# Editing a minibinder against a Phenylobacterium ACT domain-containing protein

The target is an ACT domain-containing protein from Phenylobacterium.

Target sequence: MAESAPSPRRTFLLETAPEADALLRVLAPFAALGARILALEAREAQGRTSIRIEAEGVGGEAGDHLAERLRRLPFVMQVGVVWRLEAAT

Starting binder: MTLTGKLILKKKLTKKQELKIYKQMDEVFEDLFEIFEENIEDTDDEEELFKSLKKAFKSALKAVLKSNGIPFNPSDYEFDISLN

Modelled complex:
């Protein structure tokens, strides 16, 4: 199957309870979908862990489904989605 | 130039509701990007175009929520459109 468009980027912004394995458990659904992780940041403050994951290959419906799966993880308190599209100047 | 849209659902909704909202807002963002791309080089006021896109994004979110029977309480959502 030939690729018909550039792989869109999607960024997921998570707030989680402090779990020892939070990052690993969050990454599992990305690996299951074959998403390519472009950037990963995690910061802990005030009893929460904030995780930002920028991924490629998770556009459209796959990305929407992924956001929902992440939201259902028991330690995940919030899931945000960031869409980015680059235009010609 | 990069158009960035953000949506955070702070309120826990049903699986079906969340999927529909993210899907519909993905489509909204693509529509807004097309408008931005078509108008950015021809506009004399990039800031005004951008402010109109931000307003449209908020209005679309409110419409999507209403169509799904979900009240729009501003504290339940974080949303924005930005230029890079």
């Amino acid at each position: 199957m030939a690729e018909s468009a550039p792989s869109p980027r999607r960024t997921f912004l998570l707030e989680t309870a402090p779990e020892a394995d939070a990052l690993l458990r969050v990454l599992a659904p990305f690996a299951a979908l074959g998403a390519r992780i472009l950037a990963l940041e995690a910061r802990e403050a005030q009893g929460r862990t904030s995780i930002r994951i920028e991924a490629e290959g998770v556009g459209g419906e796959a990305g929407d489904h992924l956001a929902e799966r992440l939201r259902r993880l028991p330690f995940v308190m919030q899931v945000g989605v960031v869409w980015r599209l680059e235009a010609a100047t | 130039m990069t158009l960035t849209g953000k949506l955070i659902l702070k309120k826990k909704l049903t699986k079906k509701q969340e999927l529909k909202i993210y899907k519909q807002m993905d489509e909204v963002f693509e529509d807004l990007f097309e408008i931005f791309e078509e108008n950015i080089e021809d506009t004399d006021d990039e800031e005004e175009l951008f402010k109109s896109l931000k307003k449209a994004f908020k209005s679309a979110l409110k419409a999507v929520l209403k169509s799904n029977g979900i009240p729009f309480n501003p504290s339940d959502y974080e949303f924005d459109i930005s230029l890079n």

Nothing here is measured in a lab: the structures and binding effects are all computed predictions.

Trial 1. Q: What's the likely effect of the binder edits K6->E, L13->E, K15->R and F33->P? A: Likely a large loss in binding against the parent, our best design so far. The variant has no reliable pose. In the parent, strand residue K6 rests on target L13 and V82, and helix residue F33 covers target L85, E86 and A87. Proline could disrupt that helix, but the edits can't be judged separately.

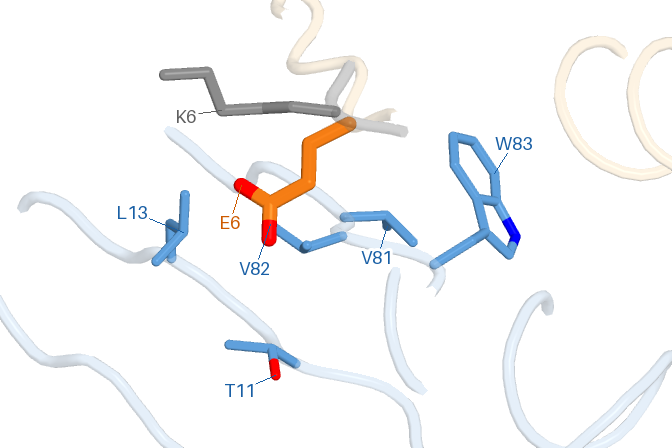
K6->E overlaid on the parent's pose near target L13 and V82, with the old side chain gray, the new one orange and target residues blue. The close-ups each come from a single predicted structure, whose polar contacts are dashed; only those that persist from model to model count as bonds in the text.

Trial 2. Q: Is complex formation favoured or disfavoured by T2->S, G5->L, Y22->F and D26->E? A: Disfavoured, the prediction says. Binder S2 gains a hydrogen bond to target R84, and L5 touches target W83. In the binder's first helix, however, F22 lacks tyrosine's hydrogen bond to the target V79 backbone, and E26 keeps the salt bridge to target R10 but loses the hydrogen bond to W83. Those losses may outweigh the gains.

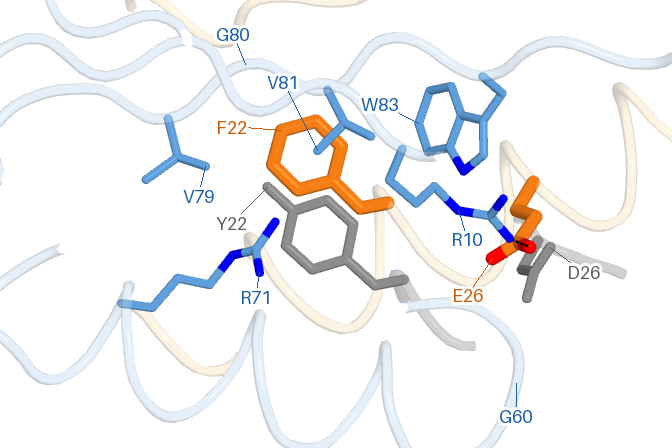
Y22->F and D26->E with target R10, V79, V81 and W83.

Trial 3. Q: Does the variant with T4->K, E30->L, E37->S and F57->M show enhanced predicted affinity over the parent? A: No, diminished. The binder docks differently, with K4 leaving target R84 to pair with D64, and L30 lying against target L13, R43 and R52. These contacts belong to another arrangement, so they say little about each edit's worth in the original one.

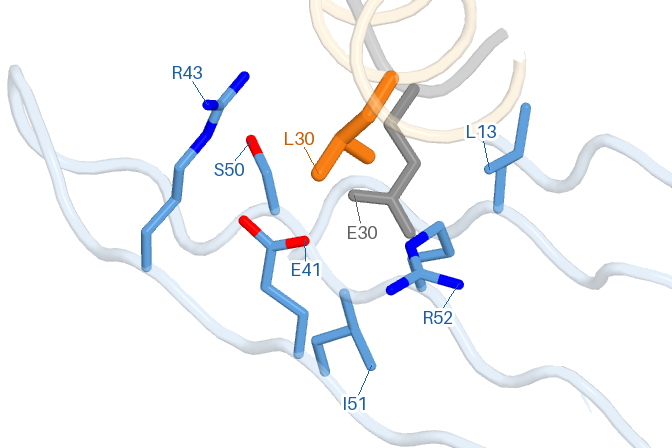
E30->L with the old binder overlaid on the new pose, near target L13, R43 and R52.

Trial 4. Q: True or false: T2->S and G5->A would boost the binder's affinity. A: True, predicted affinity goes up, and this becomes the parent. Both edits sit in the binder strand that pairs with the target's Q78 to E86 strand. Where T2 only leaned on target R84, S2 hydrogen-bonds to it and touches E86. A5 keeps the backbone hydrogen bond to target W83, and may steady the strand because alanine is less flexible than glycine. Either edit could be responsible.

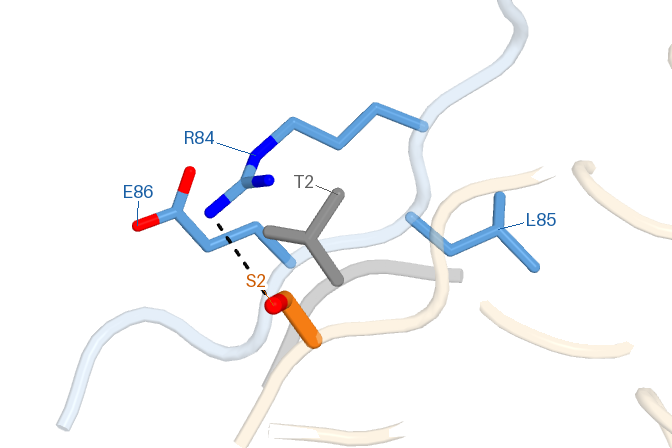
T2->S beside target R84, L85 and E86.

Trial 5. Q: Rate M1->S with Y22->F: helps, hurts, or neutral? A: Hurts, and badly, in the prediction. At the binder's tip, S1 preserves the backbone hydrogen bond to target A87. F22 stays on target V81 and W83 but gives up tyrosine's contacts with F12 and A67, while binder L19 also slips off A67. Looser packing may contribute, though these shifts hardly explain so large a drop.

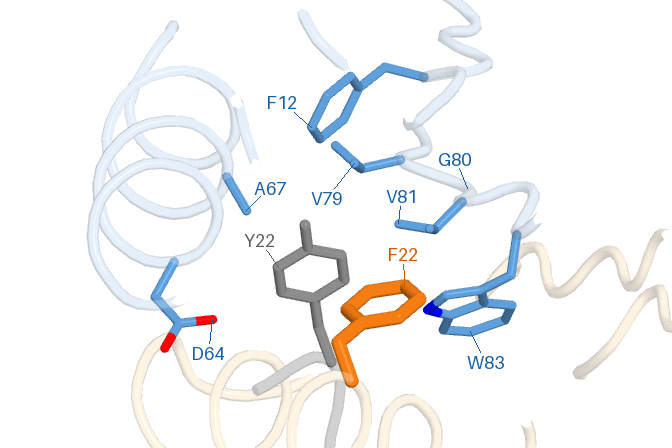
Y22->F among target F12, A67, V81 and W83.

Trial 6. Q: What's the likely effect of E18->T and L19->I? A: Likely no real change in binding, so the parent stays. Both residues lie early in the binder's first helix, facing a target helix. T18 trades the salt bridge with target R71 for contact with E68, and I19 shifts from target A67 and E68 to H65 and E68. The salt bridge seems dispensable, perhaps because removing a negative charge near E68 compensates.

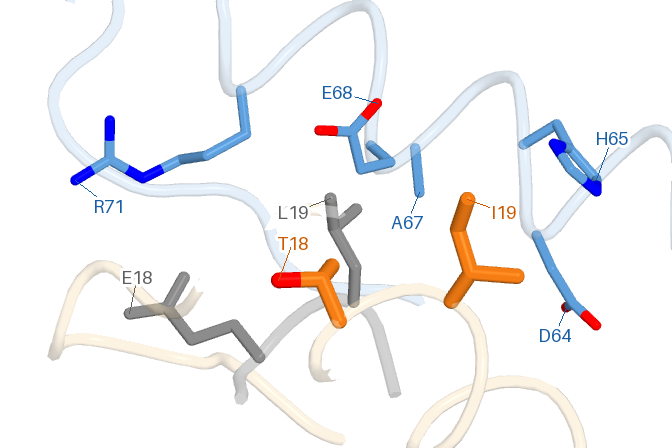
E18->T and L19->I facing target H65, A67, E68 and R71.

Trial 7. Q: Do A5->G and Y22->F favour or disfavour complex formation? A: They are predicted to disfavour it. G5 retains the backbone bond to target W83, while F22 exchanges target F12 and A67 for V79 and G80. Binder L9 gains a backbone bond to V79, but binder F29 loses target P8 and R10. A floppier strand is one possible cost, although glycine's effect isn't isolated.

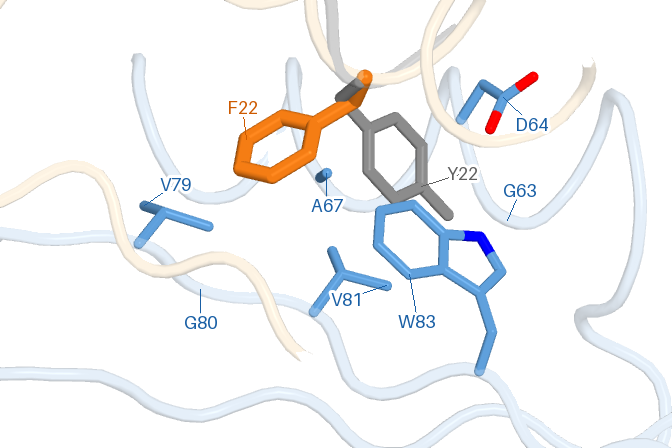
Y22->F near target A67, V79, G80, V81 and W83.

Trial 8. Q: Is predicted affinity enhanced over the parent by F29->V and F33->W? A: No, diminished. Binder F29 spreads from the first helix across target P8, R10, W83, R84 and L85, whereas valine reaches only W83 and L85. W33 holds L85 and adds target E86 and A87, but leaves P8. A bigger ring one turn along apparently cannot replace the broad cover that F29 gives.

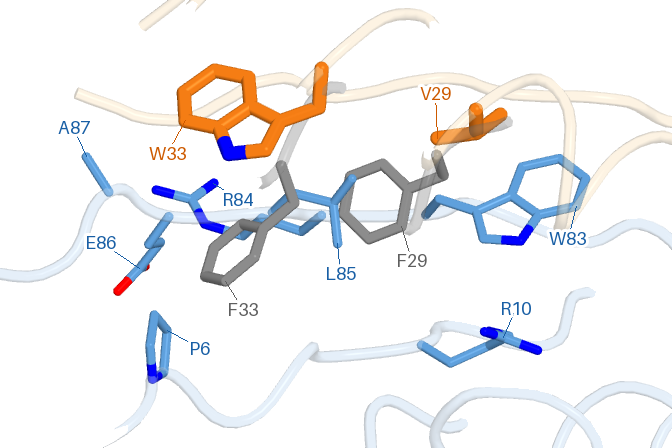
F29->V and F33->W against target R10, W83, L85 and A87.

Trial 9. Q: True or false: M1->S, E18->T, L19->I and Y22->F together would boost affinity. A: True, computed affinity rises, and all four carry forward. S1 keeps its backbone bond to target A87, and T18 and I19 sit as in trial 6. F22 loses target F12 but now spans D64, A67, V79, V81 and W83, and binder L9 extends the strand pairing to V79. So a harmful pair of edits and a neutral pair combine into a gain. Perhaps the changes at 18 and 19 let the helix settle in a way that suits phenylalanine.

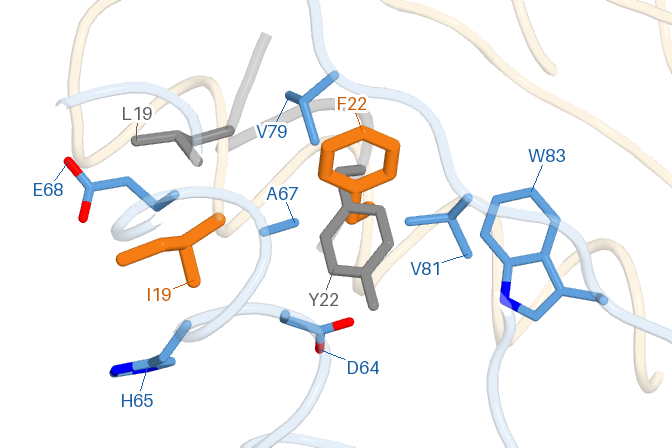
Y22->F and L19->I with target H65, A67, E68, V79, V81 and W83.

Trial 10. Q: How do L7->M, I8->K, E37->L and E41->P rate: helpful, harmful or neutral? A: Very harmful to predicted binding, with no dependable pose. In the parent's strand, L7 bonds to the target V81 backbone and touches W83, while I8 covers target L13, Q78 and G80. Binder E37 and E41 only graze the target's tail. Lysine may suit I8's largely nonpolar site poorly, and proline could distort the helix.

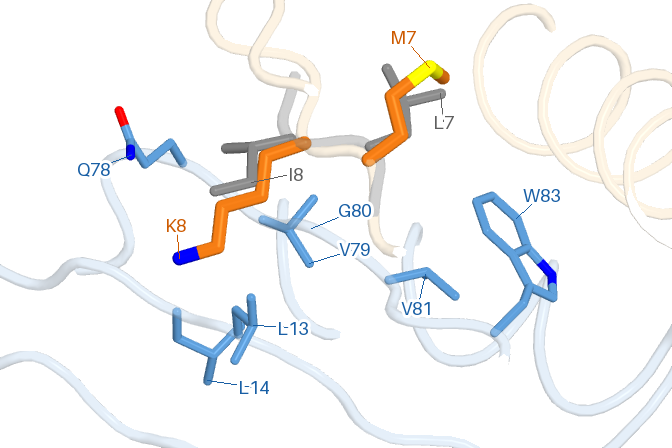
L7->M and I8->K overlaid on the parent's pose near target L13, Q78, V81 and W83.

Trial 11. Q: What are D26->E and E30->L likely to do? A: Likely improve binding, and the variant becomes the parent. The longer E26 keeps the salt bridge to target R10 and the hydrogen bond to W83, and also reaches target P8. E30 had no lasting contact, but L30 rests on P8, as binder F29 now does again. Nonpolar cover for this proline ring plausibly helps. Both edits appeared in earlier losing sets, so their company matters.

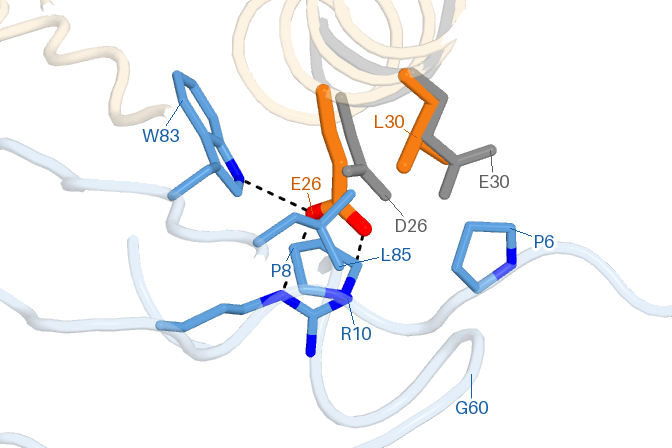
D26->E and E30->L around target P8, R10 and W83.

Trial 12. Q: Is the complex favoured or disfavoured by L3->W, M25->F, F33->Y and I40->Y? A: Disfavoured, as modelled. W3 keeps the backbone bond to target L85, and F25 touches target W83 just as methionine did. Y33 adds contact with target P6 and a hydrogen bond to the E86 backbone, and Y40 reaches target T89. Yet binder E26 and F29 lose P8, and binder I8 loses target L13. The extra bulk may disturb better packing elsewhere.

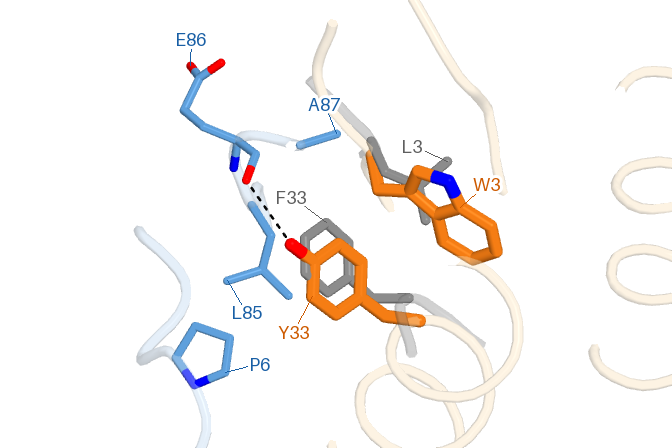
F33->Y and L3->W beside target P6, L85, E86 and A87.

Trial 13. Q: Does the variant with L3->E, L7->M, I19->M and F22->M have enhanced predicted affinity? A: No, greatly diminished, and its pose is uncertain. In the parent, L3 and L7 pair with the target strand, I19 meets target H65 and E68, and F22 fills the space between target A67, V79, V81 and W83. Flexible methionines may fit these sites less snugly, but no single edit can be blamed.

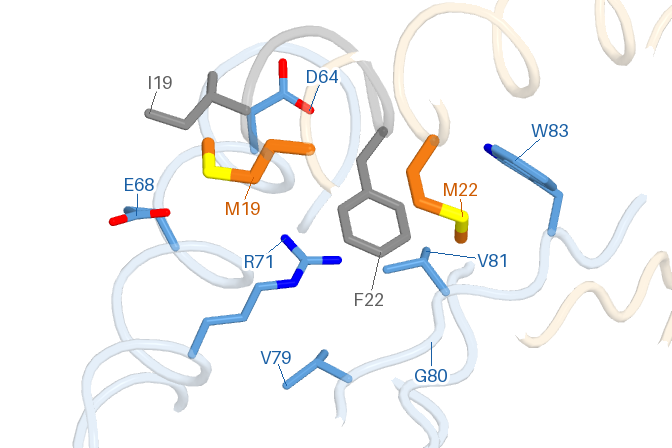
F22->M and I19->M near target E68, V79, V81 and W83.

Trial 14. Q: True or false: L3->E and F33->N would raise affinity. A: False; predicted affinity goes down. E3 maintains the backbone bond to target L85. N33 touches only L85, where phenylalanine also covered E86 and A87, and binder F29 loses target P8 and R84. Polar side chains probably make poorer neighbours for the hydrophobic L85.

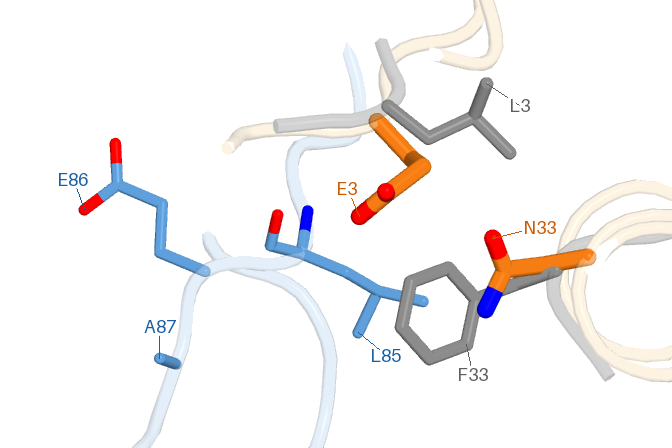
L3->E and F33->N by target L85, E86 and A87.

Trial 15. Q: Rate A5->K with K6->E: helps, hurts, or neutral? A: It is predicted to hurt greatly, and no trustworthy pose emerges. In the middle of the parent's strand, A5 bonds to the target W83 backbone and K6 lies on target V82. Lysine may crowd position 5, while glutamate offers V82 less hydrocarbon than lysine does. K6->E also featured in trial 1, which makes it suspect without isolating it.

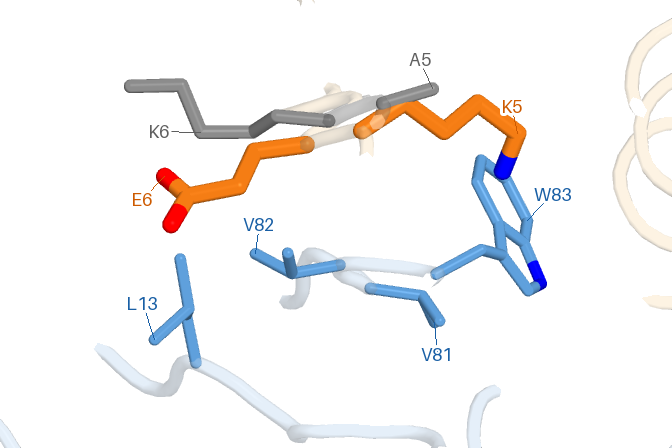
A5->K and K6->E overlaid on the parent's pose near target V81, V82 and W83.

Trial 16. Q: What's the likely effect of L7->N, K10->R, E26->A and L30->M? A: Likely a large loss in binding, with no convincing pose. Alanine cannot make E26's salt bridge to target R10 or its hydrogen bond to W83, and asparagine puts a polar group where L7 met that tryptophan. Both could be costly. The parent's L30 touches target P8 and its K10 only brushes target Q78; the effects of changing them are unresolved.

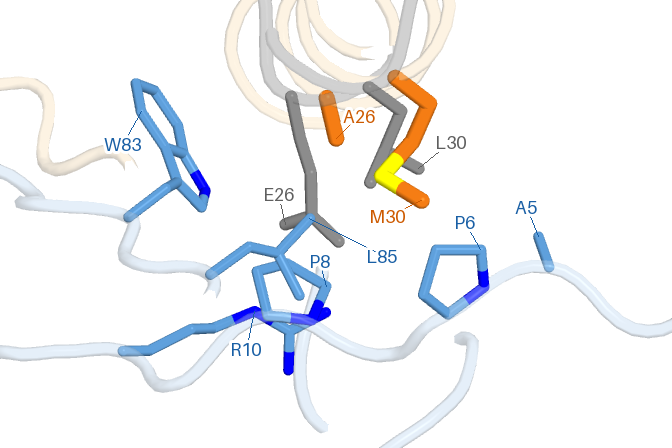
L30->M and E26->A overlaid on the parent's pose near target P8, R10 and W83.

Trial 17. Q: Is complex formation favoured or disfavoured by A5->G, T18->E, E26->D and I81->L? A: Strongly disfavoured, by prediction. G5 keeps its backbone bond to target W83. E18 gains a salt bridge to target R72 but sits against the like-charged E68. D26 holds target R10 and W83 yet loses P8, and binder position 81 has no stable target contact either way. Three edits undo earlier accepted changes, though the contacts only partly explain a fall this large.

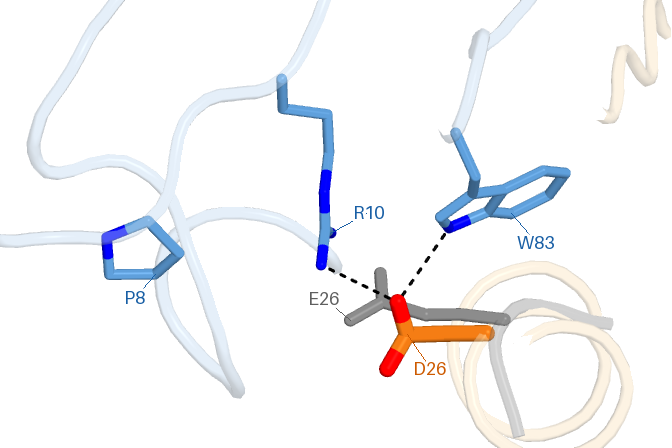
E26->D beside target P8, R10 and W83.

The best design comes from trial 11 and carries M1->S, T2->S, G5->A, E18->T, L19->I, Y22->F, D26->E and E30->L. It is predicted to bind far better than the start, with a confidently modelled interface.

Final binder: SSLTAKLILKKKLTKKQTIKIFKQMEEVFLDLFEIFEENIEDTDDEEELFKSLKKAFKSALKAVLKSNGIPFNPSDYEFDISLN

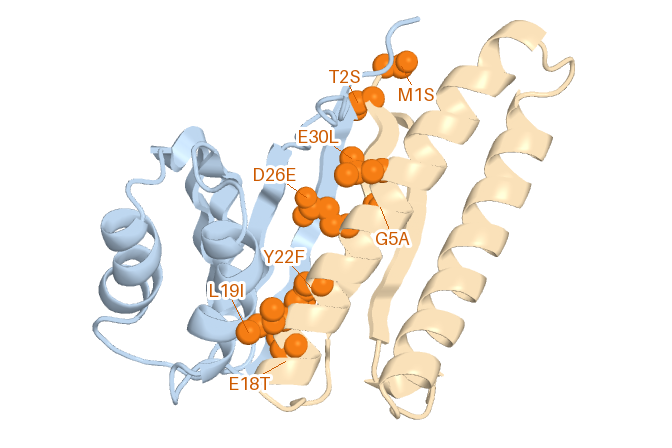
The final complex, with the target pale blue, the binder pale orange and side chains that differ from the start as orange spheres.

So what does this target want? The predictions favour a binder strand whose positions 1, 3, 5, 7 and 9 make backbone hydrogen bonds to target A87, L85, W83, V81 and V79. Along it, they favour serine at 2, alanine at 5, lysine at 6 and branched hydrophobic side chains at 3, 7 and 8.

They also favour a helix that surrounds target W83. Binder F22 fills the space beside target A67 and V81, preferred over tyrosine only in the company of T18 and I19. Glutamate at 26 engages target R10 and W83, leucine at 30 covers target P8, and phenylalanines at 29 and 33 lie across target L85.

The predictions argue against new charges in the pairing strand, prolines in the helix, shrinking the side chains at 26, 29 or 33, and piling on bulky rings. Every trial changed several residues, so these preferences are best read as belonging to combinations.